The target is an IS200-like transposase from Prevotellaceae.

Target sequence: MEESKTYPGDSDFATFRVIILGGADVLSYLCRMKREIYESQKAFAGEKKPSMLRRCVGHDYTERMMYMVTMVTEGRRPLFGTVVGRSDAPADSQEAPRIELSPLGQRVYDEWWGIPQYYPQVEIVALQMMPDHLHGIIFIKEKMEKDLSRIIRGFKTGCNRSYRELCLGISYSSVATQSRLTGPEMQSSNHQVEDRTHGLLFARGFNDKLLLRKGQLQCWLDYLHDNPRRLLMKREQPALFRVQRGLVVGRQQFSAIGNRFLLERPIRIQVQCSRSLTDEQIAEKQRVWLQQARSGAVLVSPCISRGEKLVMRAAFEEGLPIIVLQENGFTDLAKPGGRRMDACARGQLLLLAPWEHHNERITIRRTQCLALNDMARMICE

Starting binder sequence: MSRLEKTIESFAEKITEALKNGEPKRAYDLLYIVTFLPEGALEKVLRIVHDRIVKDGIKIVEKD

Here is the predicted structure of the unmutated complex.
Amino acid sequence: MEESKTYPGDSDFATFRVIILGGADVLSYLCRMKREIYESQKAFAGEKKPSMLRRCVGHDYTERMMYMVTMVTEGRRPLFGTVVGRSDAPADSQEAPRIELSPLGQRVYDEWWGIPQYYPQVEIVALQMMPDHLHGIIFIKEKMEKDLSRIIRGFKTGCNRSYRELCLGISYSSVATQSRLTGPEMQSSNHQVEDRTHGLLFARGFNDKLLLRKGQLQCWLDYLHDNPRRLLMKREQPALFRVQRGLVVGRQQFSAIGNRFLLERPIRIQVQCSRSLTDEQIAEKQRVWLQQARSGAVLVSPCISRGEKLVMRAAFEEGLPIIVLQENGFTDLAKPGGRRMDACARGQLLLLAPWEHHNERITIRRTQCLALNDMARMICE
Amino acid sequence: MSRLEKTIESFAEKITEALKNGEPKRAYDLLYIVTFLPEGALEKVLRIVHDRIVKDGIKIVEKD
């Protein structure tokens, strides 16, 4: 008995017989599956030298691929439920952060997990519902005739049926409509749905991210799982996560996010490292600065040089209080991401920006670096 | 238990159930998804699946 192919959907899998397995037989079977998965992940154009750099650009959405998708309600309406709990509650407690779904939210939840009934080539990996949006992870197991957009459109259509029934009060009787094909009453409810703004559940389109490398799935799963807690953190302590404008320190005005009371600590120490310092010199300065921070000092830096980045990162990871200056300003909707959000919530972090936000990626100029270091020195006076 | 450990156990349970139900293609597809977890996760999933099949006396059912 020999497997003929290594790809999913091979007839060898369909004809593979397993009646009773001992430990060695099971291990051999699982090892063959592991090997087949490894081979299926190799680039098929292995003889070609060109990088797969264009894999994300011009991607064919009919291909076997895993996606993280995000969909938002039209008008950001909080139709799917309410986030409850306490942001600092243990994960297994009654107060653990979670969404409690509305009836519509439950219908949307069920529709998402039901996608494989309409598209057998799809495996649903995850879903996180939020009051006004959802994040889902979806795996297209093999090349399909219909692309991801067609699958999502079908999902939205099914959700729209539930939305019309539950939220718009439209009583749809497909049997009555079908048996009365002369059923003429313009289907007045359907005309209202044609309005396209509040007659539809979702805003147009969706965002997608491809999963391309090892570890990405768990990163997305952690992000999805953490969404309710992050919403509660912002609700519970909005001042720590809202951009504050016009914060004056000495002669300088800043926009700020985080714990502005770090500016009132009695000892604030500038972390500044020449670019010429060796790794050994940086390590010695780091030891001294971290000891001072453990004793109550707040470390302040724009994190420009390698040494500054290393020291401030070490202080951040140890949970020590820091003020970080940055060149790029904040939009009104800016929020700290990832571990910076947790650091703000516990009062560890203050972000300061003296200048306006720009969308362009620019290289910071020497004059700006000098100005940021002067501002950091002024903060530590 | 870490979030990753919970993810690993969840996939192992789904894969074991697919094998019990005679669905080796689904088990393969689930193992492929596991390759997007951090290094070492696939080996841990495979060990858990093996242990459940062997130690618990689970019979893998041929579907076709």
């Amino acid at each position: 008995m020999e497997e003929s192919k290594t790809y999913p959907g091979d007839s060898d899998f369909a004809t593979f017989r397993v009646i009773i397995l001992g430990g060695a037989d099971v291990l051999s079977y699982l090892c063959r599956m592991k090997r087949e998965i490894y081979e299926s992940q190799k680039a098929f154009a292995g003889e070609k030298k060109p990088s797969m750099l264009r894999r994300c650009v011009g991607h064919d959405y009919t291909e076997r691929m895993m996606y993280m998708v995000t969909m938002v309600t039209e008008g950001r309406r909080p139709l799917f439920g309410t986030v409850v709990g306490r942001s600092d509650a243990p994960a297994d407690s009654q107060e653990a952060p979670r969404i409690e779904l509305s009836p519509l939210g439950q219908r949307v939840y069920d529709e998402w997990w039901g996608i494989p009934q309409y598209y057998p080539q799809v495996e649903i990996v995850a879903l996180q519902m939020m009051p006004d949006h959802l994040h889902g992870i979806i795996f297209i197991k093999e090349k399909m005739e219909k692309d991801l957009s067609r699958i999502i459109r079908g999902f939205k259509t099914g959700c729209n049926r539930s939305y019309r029934e539950l939220c718009l009060g439209i009583s749809y009787s497909s049997v009555a409509t079908q048996s009365r094909l002369t059923g003429p009453e313009m289907q007045s409810s359907n005309h209202q749905v044609e309005d396209r703004t509040h007659g539809l559940l979702f805003a147009r389109g969706f965002n997608d991210k491809l999963l391309l490398r090892k570890g990405q799935l768990q990163c997305w799963l952690d992000y999805l799982h953490d969404n309710p807690r992050r919403l509660l953190m912002k609700r519970e302590q909005p001042a720590l996560f809202r951009v504050q404008r016009g914060l004056v320190v000495g002669r300088q005005q800043f926009s700020a996010i985080g714990n502005r009371f770090l500016l009132e600590r009695p000892i604030r120490i500038q972390v500044q490292c020449s670019r010429s310092l060796t790794d050994e010199q940086i390590a010695e300065k780091q030891r001294v600065w971290l000891q001072q921070a453990r004793s109550g000092a707040v470390l302040v830096s724009p994190c420009i040089s390698r040494g500054e980045k290393l020291v401030m990162r070490a202080a951040f990871e140890e949970g020590l209080p820091i003020i970080v200056l940055q060149e790029n300003g904040f939009t009104d909707l800016a929020k700290p991401g990832g571990r910076r959000m947790d650091a703000c919530a516990r009062g560890q972090l203050l972000l300061l920006a003296p200048w306006e936000h720009h969308n362009e990626r620019i290289t910071i100029r020497r004059t700006q670096c000098l100005a940021l270091n002067d501002m950091a020195r002024m903060i530590c006076e | 238990m870490s979030r990753l450990e919970k993810t690993i156990e969840s996939f192992a349970e789904k894969i074991t159930e697919a094998l019990k139900n005679g669905e080796p293609k689904r088990a393969y597809d689930l193992l492929y998804i596991v390759t997007f977890l951090p290094e070492g996760a696939l080996e841990k999933v495979l060990r858990i699946v093996h242990d459940r099949i062997v130690k618990d006396g689970i019979k893998i059912v041929e579907k076709d």

Every structure and every effect on binding described here is a computed prediction, not a measurement.

## Mutant 1: positions 3 and 33

Is the binder with Arg3Trp and Ile33Trp worth pursuing?

Prediction: No, it binds far worse than the starting design.

Originally, the binder's Arg3 rests against target His225, while Ile33 nestles among target Met66, Glu123, Val125 and Phe139. The mutant cannot be placed reliably on the target. Tryptophan may be too bulky for the Ile33 site, though either mutation could be responsible.

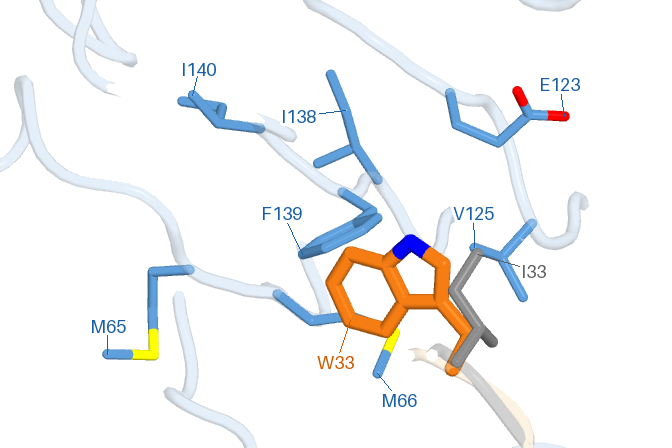
Ile33Trp is overlaid on the earlier pose near Met66, Glu123, Val125 and Phe139, with the old side chain gray, the new one orange and target residues blue. Throughout, dashed lines are the polar contacts of just the one model drawn; the discussion ignores those that don't recur across predictions.

## Mutant 2: positions 32 and 39

With Tyr32His and Glu39Leu, does the binder do better or worse than the best design so far?

Prediction: Much worse.

Tyr32, in the binder's second helix, lies against target Gln41, Arg64 and Phe139, and loop residue Glu39 grazes target Lys214. Again, no dependable pose emerges. A smaller, more polar ring and the loss of an acid near a lysine are both plausible causes.

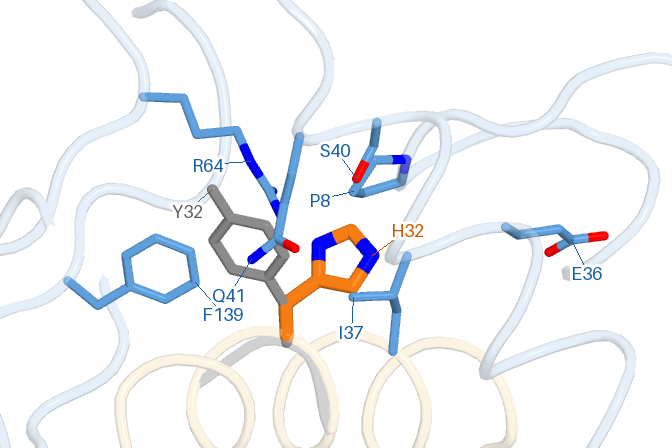
Tyr32His is overlaid on the earlier pose near target Gln41, Arg64 and Phe139.

## Mutant 3: positions 30 and 31

Do Leu30Ala and Leu31Ile make binding tighter or looser?

Prediction: Far looser.

In the second helix, Ala30 loses leucine's faint contact with target Glu123. Leu31 reaches target Met33 and Ile37, but Ile31 reaches only Met33. The binder shifts, gaining a salt bridge from its Lys14 to target Glu123 but losing those from Arg26 to Glu123 and from Glu43 to target Lys34. Thinner hydrophobic packing may contribute to the drop.

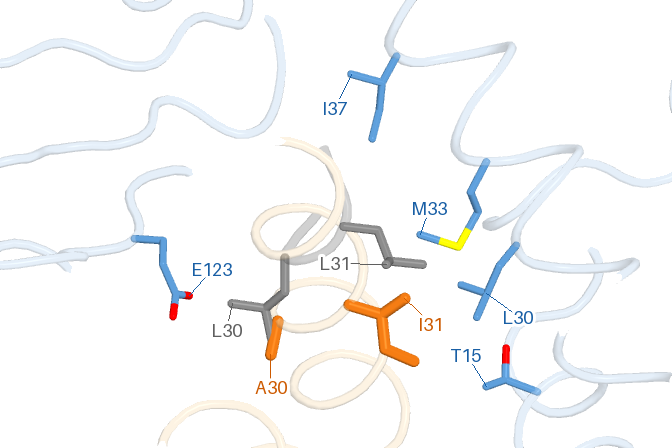
Leu31Ile and Leu30Ala are shown with target Met33, Ile37 and Glu123.

## Mutant 4: positions 26 and 32

Do Arg26His and Tyr32Met improve or worsen binding?

Prediction: Neither; the pair looks neutral.

His26 only brushes target Glu123, where arginine forms a salt bridge, and Met32 keeps just Phe139 of tyrosine's target partners. The pose moves, and binder Phe36 also reaches Phe139, perhaps compensating. Neither that salt bridge nor a ring at position 32 seems indispensable. The starting design stays in place.

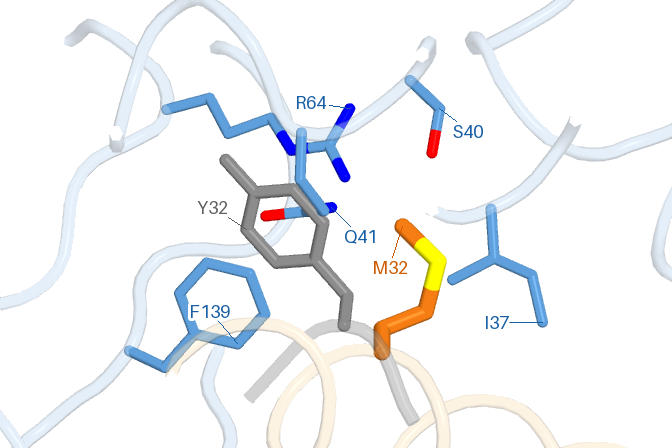
Tyr32Met is shown with target Gln41, Arg64 and Phe139.

## Mutant 5: positions 36 and 60

Is the binder worse after Phe36Trp and Ile60Val?

Prediction: Yes, it binds worse.

Phe36 sits against target Met66, Leu211 and Leu217, with backbone hydrogen bonds to Gly215 and Leu217. Tryptophan adds contacts with target Leu212 and Arg213, but the binder shifts and the hydrogen bond to Leu217 disappears. In the binder's strand, the shorter Val60 loses target Leu21. More contact at one position need not mean a better overall fit.

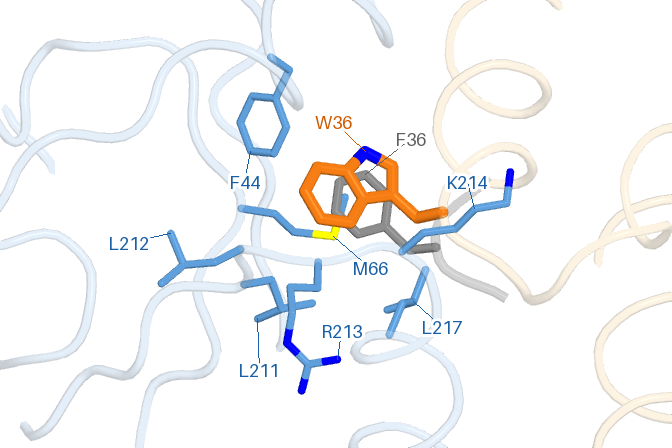
Phe36Trp is shown with target Met66, Leu211, Leu212, Arg213 and Leu217.

## Mutant 6: positions 35 and 36

How is binding affected by Thr35Ala and Phe36Tyr?

Prediction: Negatively.

Thr35 hydrogen-bonds to target Gln41; alanine cannot, and makes a backbone hydrogen bond to target Lys214 instead. Tyr36 adds target Phe44 and Phe139 but loses the backbone bond to Leu217. The cost may come from removing threonine's hydroxyl, from adding one in a greasy pocket, or both.

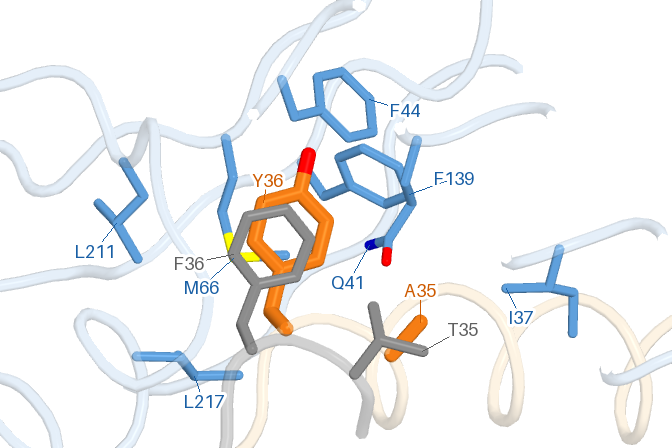
Phe36Tyr and Thr35Ala are shown with target Gln41, Phe44, Met66, Phe139 and Leu217.

## Mutant 7: position 28

Is the Tyr28Lys mutant worth pursuing?

Prediction: Yes, it binds better.

Tyr28, in the second helix, lies against target Phe13, Glu36 and Ile37, whereas lysine merely skims target Ile20. The binder repositions: its Phe11 meets target Leu217, Leu19 meets Ile20, and Glu43 pairs with Arg17, while Leu31 leaves Met33 and Ile37. Lysine's own contacts do not explain the gain, which may come from the new pose. This becomes the best design so far.

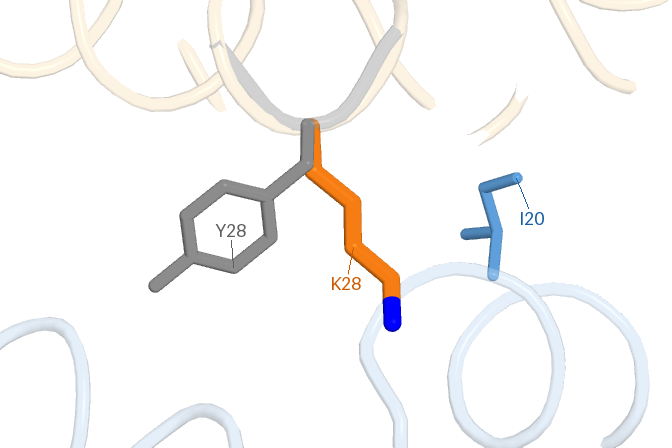
Tyr28Lys is shown near target Ile20, with the old binder overlaid on the new pose.

## Mutant 8: position 2

Does Ser2Thr bind better or worse than the best design so far?

Prediction: Neither, it is about the same.

At the binder's N-terminus, neither residue makes lasting contact with the target, so an extra methyl group probably has little to act on. Serine stays.

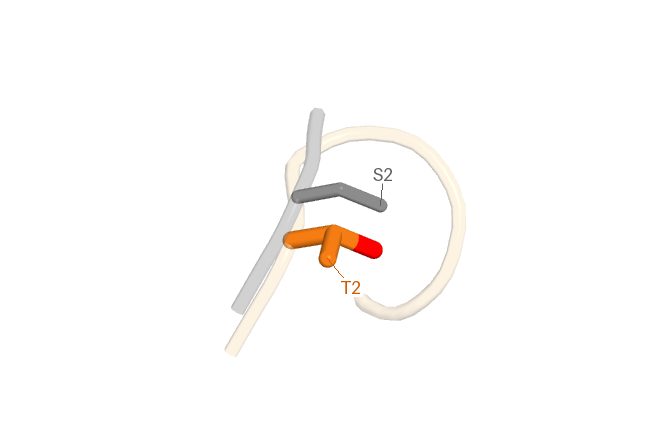
Ser2Thr is shown with no target residue close enough to draw.

## Mutant 9: positions 31 and 56

With Leu31Met and Asp56Asn, is the target held more tightly or more loosely?

Prediction: More tightly.

Leu31 by now only grazes target Ile20 and Leu21. In another shift of pose, Met31 settles against target Met33 and Ile37, and binder Lys28 forms a salt bridge with target Glu36. Flexible methionine plausibly suits this hydrophobic patch. Position 56, in the third helix, has no stable target contact either way, but an effect of its lost charge cannot be excluded. Both mutations carry forward.

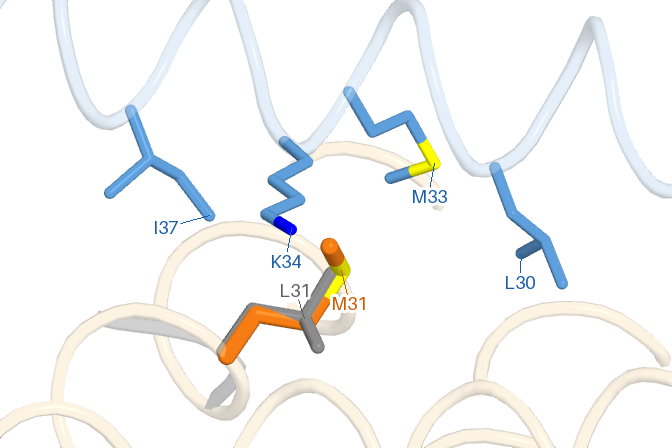
Leu31Met is shown with target Met33, Lys34 and Ile37, with the old binder overlaid on the new pose.

## Mutant 10: positions 26 and 59

Do Arg26Leu and Lys59Gly help or harm binding?

Prediction: They harm it greatly.

Leu26 cannot form arginine's salt bridge with target Glu123. In a binder loop, Lys59 leans on target Val18 and Ile20, which glycine hardly reaches. Since mutant 4 tolerates losing the same bridge, suspicion also falls on lost packing or added flexibility at position 59.

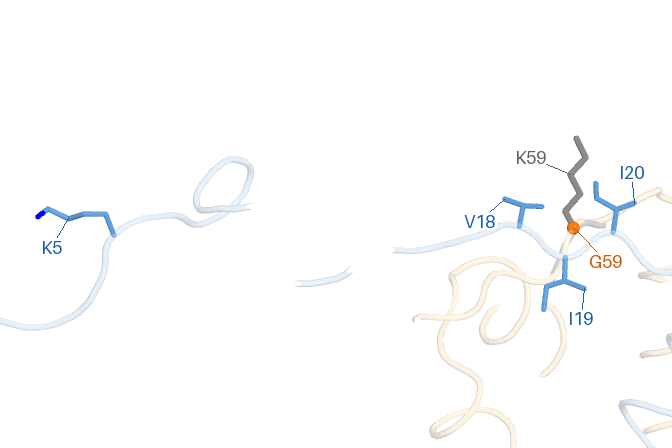
Lys59Gly is shown with target Val18, Ile19 and Ile20.

## Mutant 11: positions 28 and 33

Is the binder worse after Lys28Tyr and Ile33Met?

Prediction: No, it binds about the same.

Tyr28 gives up the salt bridge to target Glu36 but adds packing against Phe13 and Ile37, possibly an even trade. The new methionine keeps isoleucine's target partners, Met66, Glu123, Val125 and Phe139. Lysine's earlier advantage may therefore depend on its surroundings. Neither mutation is kept.

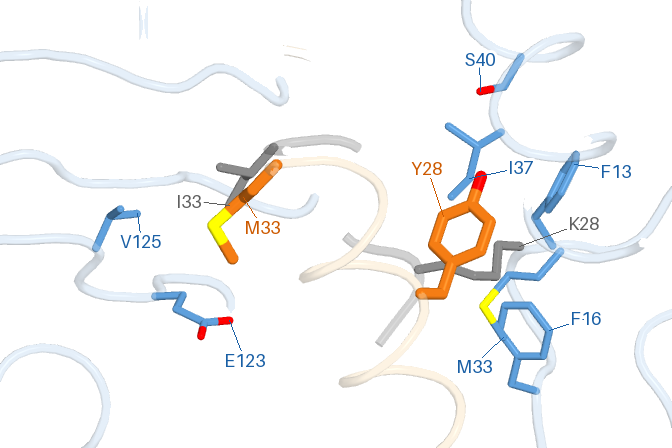
Ile33Met and Lys28Tyr are shown with target Phe13, Met33, Ile37, Glu123 and Val125.

## Mutant 12: positions 46 and 62

How do Leu46Val and Glu62Phe affect binding?

Prediction: Positively.

In the third helix, Val46 touches target Leu30, where leucine touches Lys34. In the strand, Phe62 preserves the backbone hydrogen bond to target Arg17 and the contact with Ile19, while replacing a hydrogen bond to target Tyr29 with packing. Nearby, binder Leu42 and Glu43 engage target Tyr38. Better hydrophobic fit is a reasonable explanation, though the credit cannot be divided. This is now the best design so far.

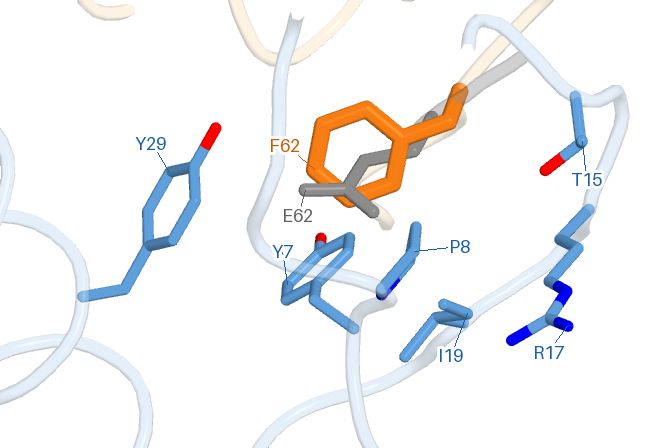
Glu62Phe is shown with target Arg17, Ile19 and Tyr29.

## Mutant 13: positions 28 and 64

Is the mutant with Lys28Phe and Asp64Glu worth pursuing?

Prediction: No, it binds worse.

Phe28 keeps lysine's packing on target Met33 and Ile37 but cannot pair with the charge of Glu36. At the binder's C-terminus, Glu64 trades contact with target Thr15 for a salt bridge to Arg17. Losing the Glu36 bridge may matter, but mutant 11 tolerates that, so the contacts leave the drop partly unexplained.

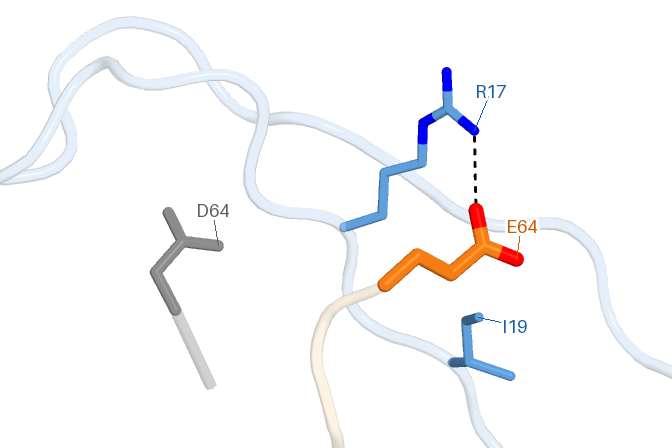
Asp64Glu is shown with target Arg17 and Ile19, with the old binder overlaid on the new pose.

## Mutant 14: position 4

Does Leu4Asn bind better or worse than the best design so far?

Prediction: Neither; binding is essentially unchanged.

Leu4, in the first helix, rests on target Gln218. Asparagine keeps that contact and adds a hydrogen bond, which may simply replace one made with water. Leucine stays.

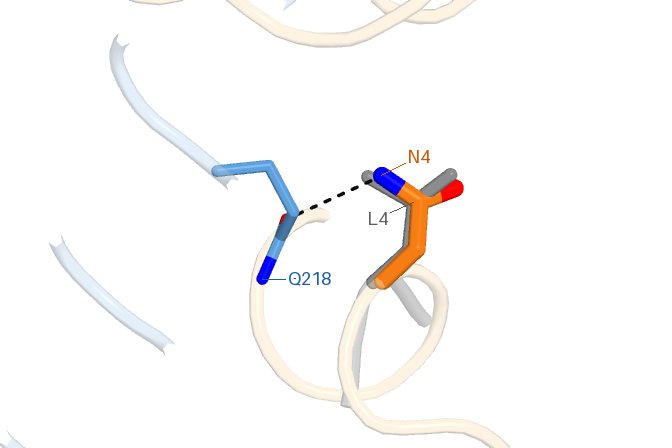
Leu4Asn is shown with target Gln218.

## Mutant 15: positions 28 and 29

Do Lys28Arg and Asp29Ser tighten or loosen binding?

Prediction: They loosen it sharply.

Arg28 retains lysine's contacts, including the bridge to target Glu36. Ser29 hydrogen-bonds to target Lys141 but loses aspartate's bridge to Arg64, and binder Lys25 loses its bridge to target Glu142. Removing an acid between two basic target residues seems the likelier cause, although it is not tested alone.

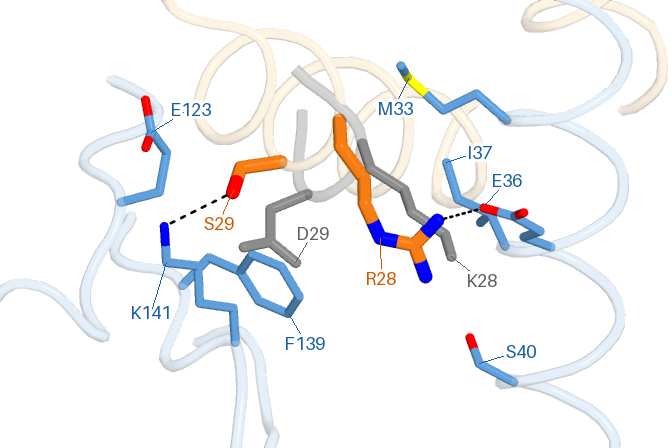
Lys28Arg and Asp29Ser are shown with target Met33, Glu36, Ile37 and Lys141.

## What this target wants from a binder

The best design overall is mutant 12, carrying Tyr28Lys, Leu31Met, Leu46Val, Asp56Asn and Glu62Phe. It is predicted to bind far better than the start, with a confidently modelled interface.

Final binder sequence: MSRLEKTIESFAEKITEALKNGEPKRAKDLMYIVTFLPEGALEKVVRIVHDRIVKNGIKIVFKD

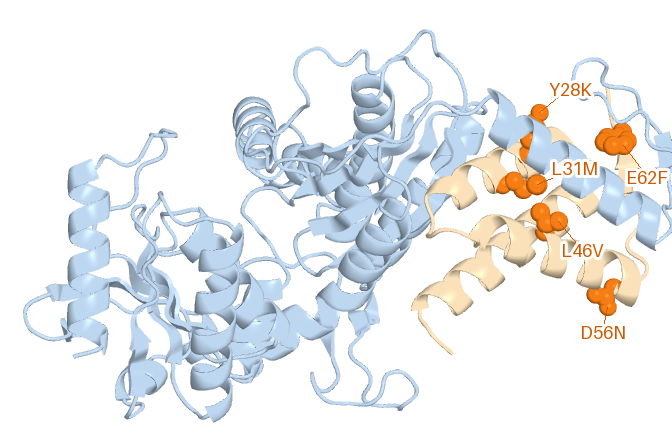
The final complex shows the target in pale blue, the binder in pale orange and side chains that differ from the start as orange spheres.

The predictions favor a hydrophobic core on the binder's second helix: methionine at 31 against target Met33 and Ile37, isoleucine or methionine at 33 against Met66, Val125 and Phe139, and phenylalanine at 36 against Met66, Leu211 and Leu217. Around it, they favor binder Lys28 by target Glu36, Asp29 by Arg64 and Lys141, and Thr35 by Gln41. Farther out, they favor binder Val46 on target Leu30 together with Phe62 on Ile19 and Tyr29. The tested changes at binder positions 2 and 4 matter little.

The predictions disfavor tryptophan at 33, larger rings at 36, histidine at 32, trimming Leu30 or Lys59, and removing the acid at 29. Each of these comes paired with another mutation, so these warnings remain inferences.